Residue-level design of a nanobody against an ArsR-type protein

The target was an HTH arsR-type domain-containing protein from Actinomycetes, with the sequence: MLRTPTDETRLRILAWLKEPPAAADGVTADAVAERFSLPRPVAVTHLRLLEATGMLRTSRSAGRVRYHRDDVRIAEVARMFEKGW

The starting nanobody, numbered sequentially along its chain, was: QVQLVESGGGLVQAGGSLRLSCAASERSDDILIVGWFRQAPGKEREFVAAILLLLGLTDYADSVKGRFTISRDNNKNTISLQMNSLKPEDTAVYYCAAMLKISSPRRAEEYDHWGQGTQVTVSS

In silico complex, binder last:
């Protein structure tokens, strides 16, 4: 039925990060903000929540923070909530 | 300290419906998983349903799947358990619980904070 917009947005971010080139290179907070039409602080909040739970990892390149999927952790979390995955 | 308060319990005839609510009074932003458990007299506490608040993912015990729905109220800090097609076997004290980390939603020992419980009684 209904999810809050913030719950859906984080799922959409994770889904987008499966697609090239984001899957290979990771994304910056600015890229997320642009892709999802979000104020930058909102994009940062989503990314930090996903990082705090281990579903994203960060790297630093050229003075920028990039967020990458942790597919192992994401699969682990998904398995906890649906038997038989 | 996280404090959880359940409401919505009561007496209902078999086939009826009841909606339980769980509210957090403090540190609600730290909660990652909310679960519902139940305990009938003489039985062990059993898992009913859980929701991962970050992503909206849900899990249900087989015995309640298709009849119960866990959801987050958009007015925040309230998690509801809609219970339809109730059976006498659903009679129990229902507890909400909160996990401040992400771990298995079915394991009661992984939950950090518990409510005091609300009685649900289903008569035939």
């Amino acid at each position: 039925m209904l999810r809050t917009p913030t719950d859906e947005t984080r799922l959409r971010i994770l889904a987008w990060l499966k697609e090239p080139p984001a899957a290979a290179d990771g994304v910056t907070a600015d890229a997320v903000a642009e892709r999802f039409s979000l104020p930058r602080p909102v994009a940062v909040t989503h990314l930090r929540l996903l990082e705090a739970t281990g579903m994203l990892r960060t790297s630093r390149s050229a003075g920028r923070v990039r967020y990458h999927r942790d597919d192992v952790r994401i699969a682990e979390v998904a398995r906890m909530f649906e038997k038989g995955w | 300290q996280v404090q959880l308060v359940e409401s919505g319990g009561g007496l209902v005839q078999a086939g009826g419906s009841l909606r339980l609510s769980c509210a957090a009074s403090e540190r609600s932003d730290d909660i990652l998983i909310v679960g519902w458990f139940r305990q009938a007299p003489g039985k062990e506490r059993e898992f009913v349903a859980a929701i991962l608040l970050l992503l909206g993912l849900t899990d249900y015990a087989d015995s309640v799947k298709g009849r119960f729905t866990i959801s987050r109220d958009n007015n925040k800090n309230t998690i509801s358990l809609q219970m339809n097609s109730l059976k006498p076997e659903d009679t129990a004290v229902y507890y909400c619980a909160a996990m401040l980390k992400i771990s298995s939603p079915r394991r009661a020992e992984e939950y950090d904070h518990w409510g005091q419980g609300t009685q649900v009684t289903v008569s035939s």

All structures and binding effects described here were computed and would need to be confirmed by experiment.

The first mutant, L54E in the binder's CDR2, was predicted to weaken binding. Leu54 had formed a backbone hydrogen bond with target Arg10 while nestling among Arg10, Leu49, Leu50, Thr53 and Met55. Glutamate kept the hydrogen bond and added a salt bridge to Arg10, but retained packing only with Leu49. The ion pair probably did not repay the cost of placing a charge in largely nonpolar surroundings.

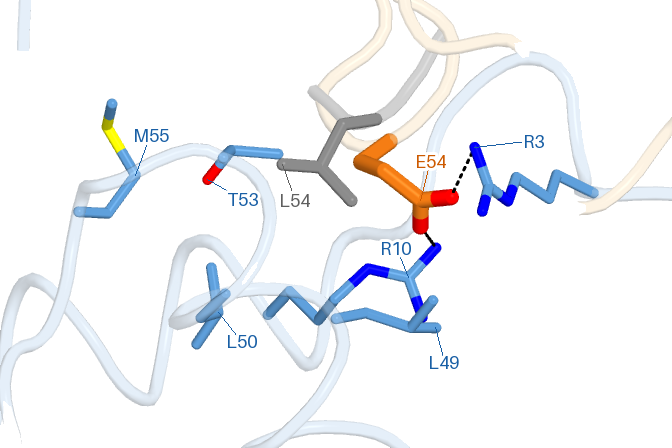
L54E, with the old side chain in gray, the new one in orange, and target residues including Arg10, Leu49 and Met55 in blue. Throughout, dashed lines are the polar contacts of just the one model drawn; a bond that most other predictions lack is treated as absent in the text.

With L54A, predicted affinity was essentially unchanged, and the starting design remained the incumbent. Alanine preserved the backbone bond to target Arg10 and the contact with Leu49, while giving up leucine's other packing. This suggested that glutamate had suffered more from its charge than from lost contacts.

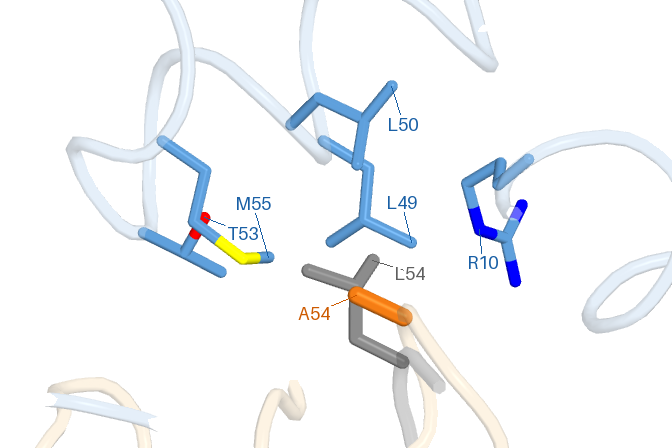
L54A beside target Arg10, Leu49, Leu50, Thr53 and Met55.

The CDR2 edit D59L was expected to enhance affinity and was carried forward. Aspartate had rested against target Phe81, whereas leucine reached both Phe81 and Glu82, and binder Arg106 gained a salt bridge to Glu82. Leucine plausibly suited the aromatic ring better, and removing a negative charge may have eased the approach of Glu82.

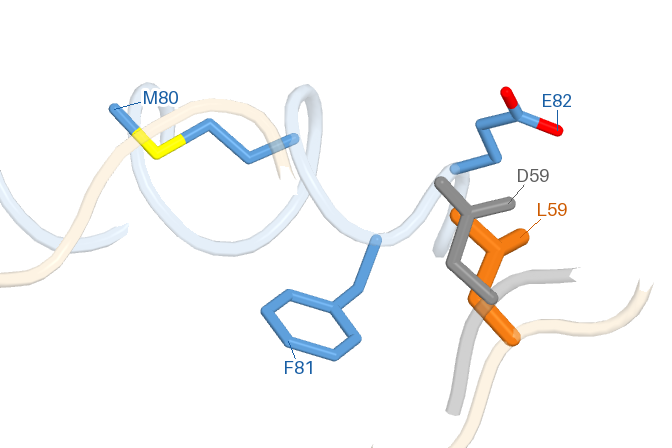
D59L with target Met80, Phe81 and Glu82.

L32Q, in CDR1, was superior by the score and joined D59L in the incumbent. Leucine had made no persistent contact with the target, and glutamine only grazed target Thr53. A polar amide may have suited this peripheral position, but so faint a contact did not explain the gain.

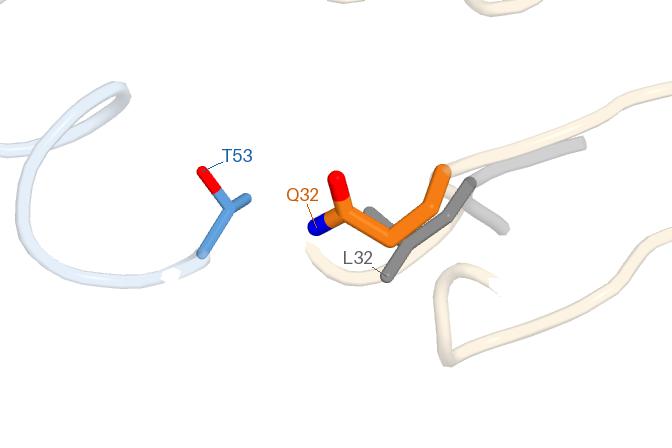
L32Q near target Thr53.

The mutant carrying L57W in CDR2 was predicted to strengthen binding and became the incumbent. Leucine had contacted target Phe81 and Trp85; tryptophan kept Phe81 and traded Trp85 for Leu11, Val77, Ala78 and Lys83. The broad indole ring covered more nonpolar surface, which apparently outweighed the loss of a backbone hydrogen bond between binder Thr58 and target Lys83.

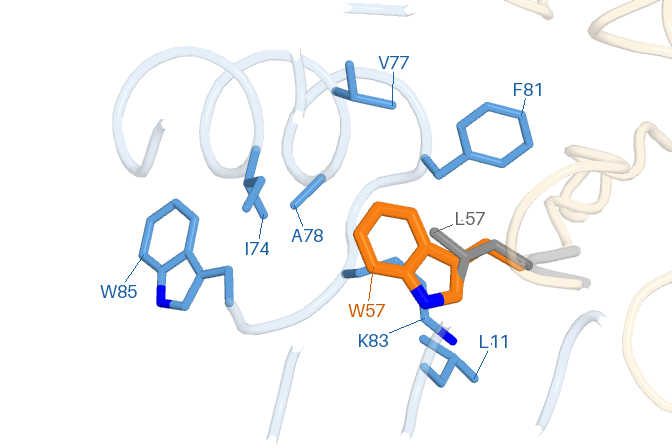
L57W among target Leu11, Val77, Ala78, Phe81, Lys83 and Trp85.

L53K made no appreciable difference to predicted binding and was not retained. Both leucine and lysine at this CDR2 position merely brushed target Asp7 and Arg10, and the new amine formed no salt bridge with the aspartate.

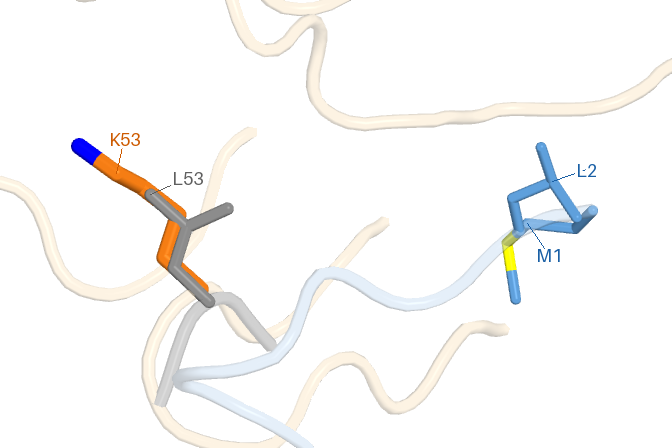
L53K with target Met1 and Leu2.

A large reduction in affinity was expected for L55W. In the incumbent, Leu55 of CDR2 sat among target Arg10, Leu11, Leu14 and Met55. Tryptophan exchanged Arg10 for Ile74, and the binder moved on the target. Binder Leu54 lost its backbone bond to Arg10 and its contacts with Leu49 and Thr53, although framework Arg72 gained a salt bridge to target Asp7. The indole seemed too large to fit here without displacing the loop.

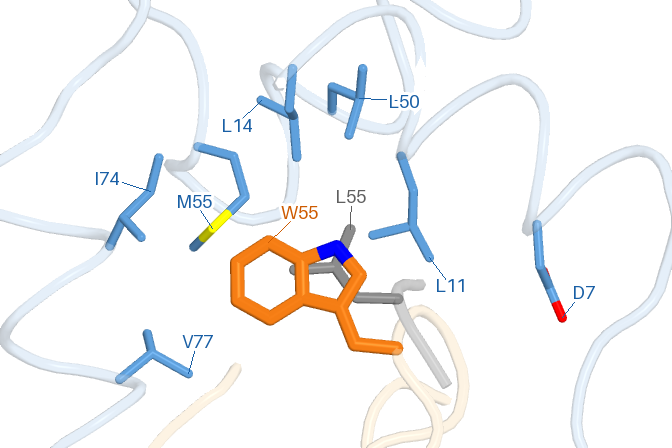
L55W among target Leu11, Leu14, Met55 and Ile74.

The CDR1 mutant I33F was inferior to the incumbent by the score. Phenylalanine lay against target Phe81, as isoleucine had, and binder Ile102 gained a contact with target Met80. These contacts left the decline unexplained.

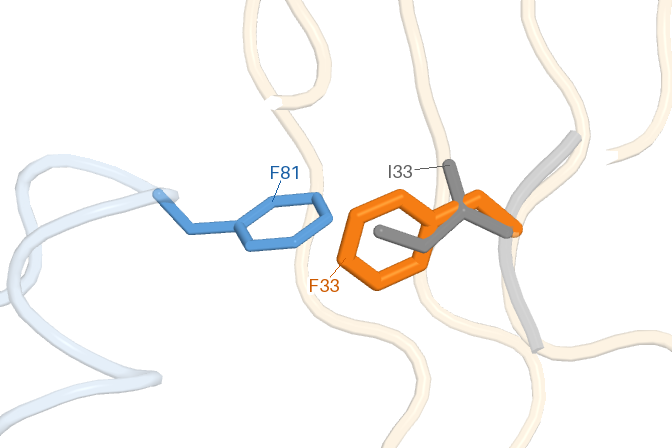
I33F next to target Phe81.

R106K, in CDR3, left predicted affinity about the same, so arginine stayed. Lysine maintained the salt bridge to target Glu82, while binder Trp57 picked up a contact with target Trp85. Either positively charged side chain appeared able to partner the glutamate.

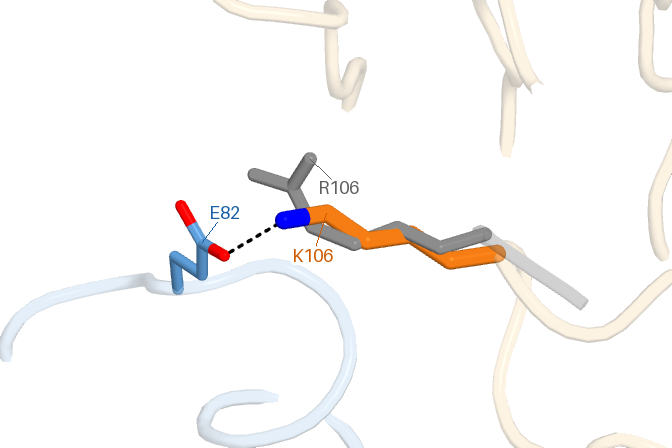
R106K with target Glu82.

The edit L55R was predicted to weaken binding greatly. Arginine abandoned leucine's contacts with target Arg10, Leu11, Leu14 and Met55, lying instead against Trp85 and near the like charge of Arg3. The binder shifted, and its Leu54 lost the backbone bond and the packing with Arg10 and Leu49, moving to target Leu11 and Trp85, while binder Gln32 settled against Thr53. A charged group was probably incompatible with the hydrophobic site that leucine had filled.

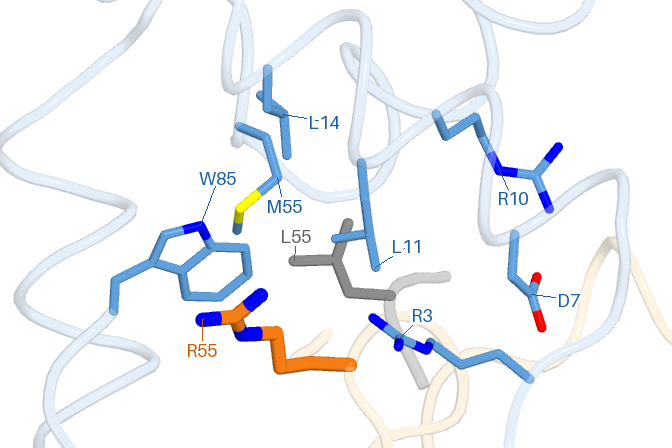
L55R with target Arg3, Arg10, Leu11, Leu14, Met55 and Trp85.

By the score, S28Y was level with the incumbent, and it was set aside. Neither serine nor the much larger tyrosine made lasting contact with the target from this part of CDR1.

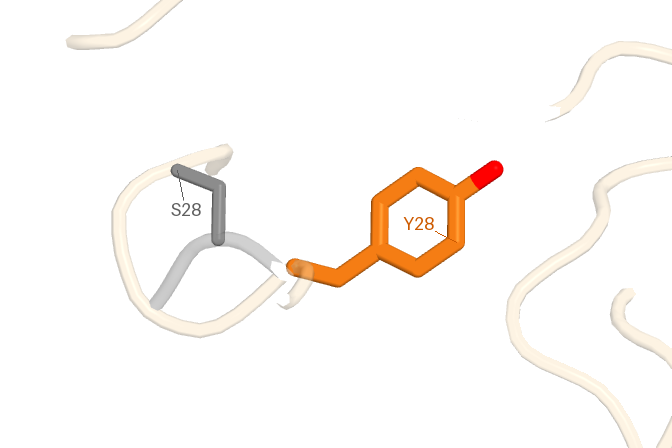
S28Y, with no target residue close enough to be drawn.

Predicted binding was likewise unaltered by I51M, which was not kept. Isoleucine and methionine each made only glancing contact with target Phe81, so this CDR2 side chain seemed to contribute little directly.

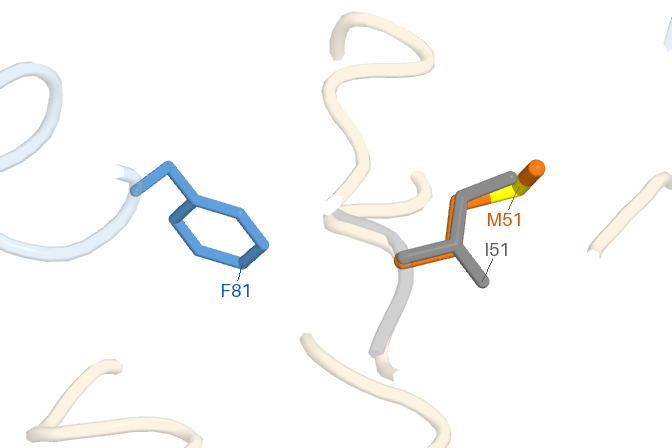
I51M near target Phe81.

L54D was expected to reduce affinity. Aspartate kept the backbone bond to target Arg10, stayed against Arg10 and Thr53, and formed a salt bridge with the arginine, but lost Leu49, Leu50 and Met55. Elsewhere, binder Trp57 gained contact with target Trp85. Since alanine had been tolerated and both acidic residues had not, the likely penalty was the partial removal of a carboxylate from water.

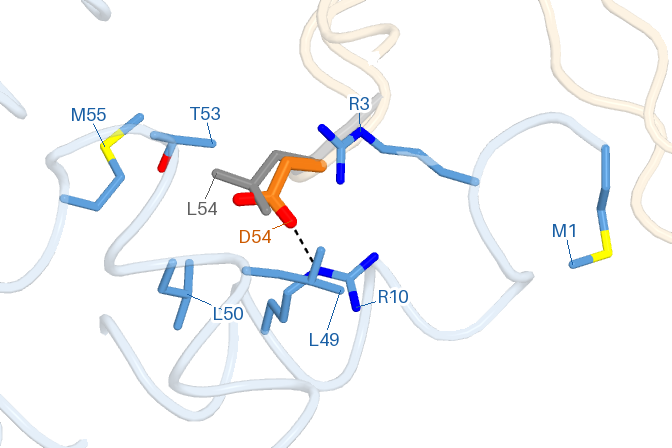
L54D beside target Arg10, Leu49, Leu50, Thr53 and Met55.

The CDR2 mutant L52Y proved inferior by the score. Leucine had contacted only target Phe81, and tyrosine extended to Met55 and Val77 as well. However, binder Leu54 and Leu55 both lost target Met55, and binder Ile102 lost Thr53, even as binder Thr58 regained its backbone bond to Lys83. The larger ring appeared to win its contacts by crowding out its neighbours.

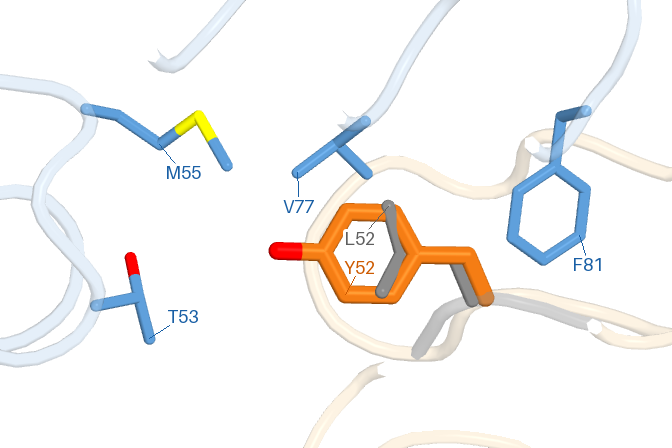
L52Y among target Thr53, Met55, Val77 and Phe81.

Together, L54S and L55K were predicted to weaken binding severely. The packing of both leucines disappeared, along with the backbone bond to target Arg10, leaving serine only just in reach of Met55 and lysine of Leu11. Binder Trp57 also lost target Leu11. New contacts from binder Gln32, Thr58 and Arg72 to target Thr53, Lys83 and Asp7, respectively, did not compensate. The edits could not be assessed separately, although the result resembled that of placing arginine at position 55.

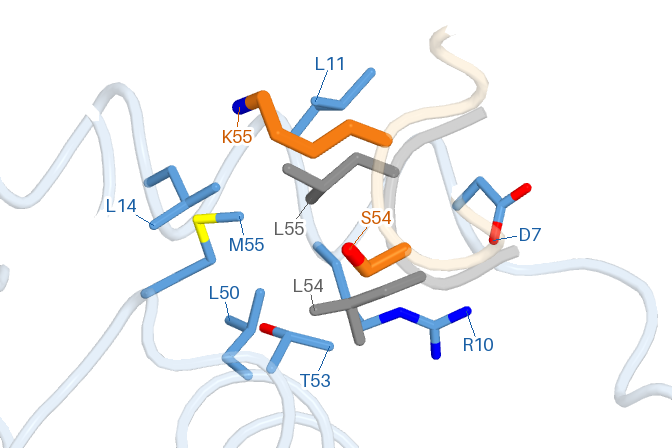
L54S and L55K with target Arg10, Leu11, Leu14, Thr53 and Met55.

The combination of L54V and T58S was expected to enhance affinity, and both edits were adopted. Valine held the backbone bond to target Arg10 and the contacts with Leu49, Leu50 and Thr53, while relinquishing leucine's packing against Arg10 and Met55. Serine, like threonine, only skimmed target Phe81 and Lys83. The result was consistent with tolerance for smaller nonpolar residues at position 54, but the contacts did not account for the gain, and neither edit could be credited alone.

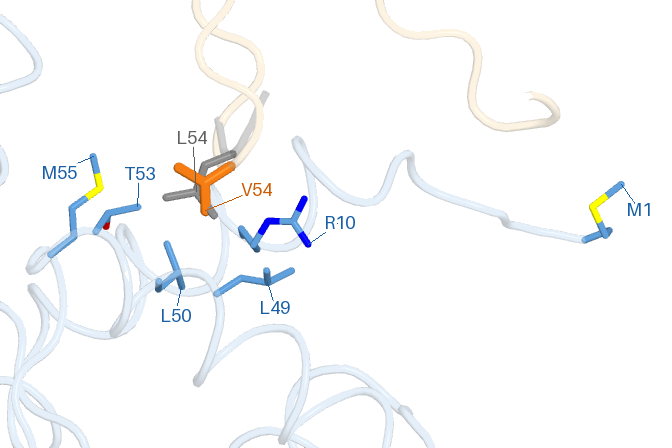
L54V beside target Arg10, Leu49, Leu50, Thr53 and Met55.

The best design overall carried L32Q, L54V, L57W, T58S and D59L. It was far superior to the starting nanobody by the score, and its interface was predicted with confidence. Its sequence was: QVQLVESGGGLVQAGGSLRLSCAASERSDDIQIVGWFRQAPGKEREFVAAILLVLGWSLYADSVKGRFTISRDNNKNTISLQMNSLKPEDTAVYYCAAMLKISSPRRAEEYDHWGQGTQVTVSS

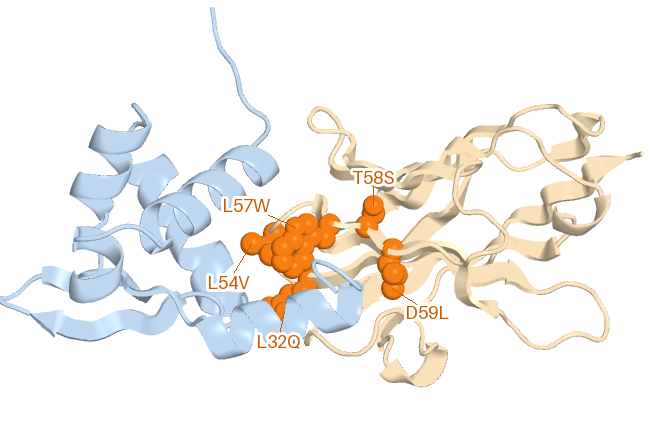
The final complex, with the target in pale blue, the binder in pale orange and the side chains that differ from the start as orange spheres.

Taken together, the predictions favored a largely hydrophobic interface carried by CDR2. At binder position 55 they preferred leucine, set among target Arg10, Leu11, Leu14 and Met55. At position 54 they preferred a small or medium aliphatic residue with its backbone bonded to Arg10, a bond absent from each of the most heavily penalized mutants. Target Phe81 formed another focus, surrounded by binder Ile33, Leu52, Trp57, Leu59 and Pro105, with a broad aromatic favored at 57 and leucine preferred to aspartate at 59. Around this core, binder Ile102 lay against target Thr53 and Val77, binder Gln32 was hydrogen-bonded to the backbone of target Ala52 in the final model, and either arginine or lysine at 106 could pair with target Glu82.

The predictions disfavored acidic residues at binder position 54, even when they formed a salt bridge, a positive charge or a bulky ring at 55, and the aromatic replacements tried at 33 and 52. Added bulk was rewarded at position 57, where it could spread over nonpolar target surface while leaving the packing of positions 54 and 55 intact.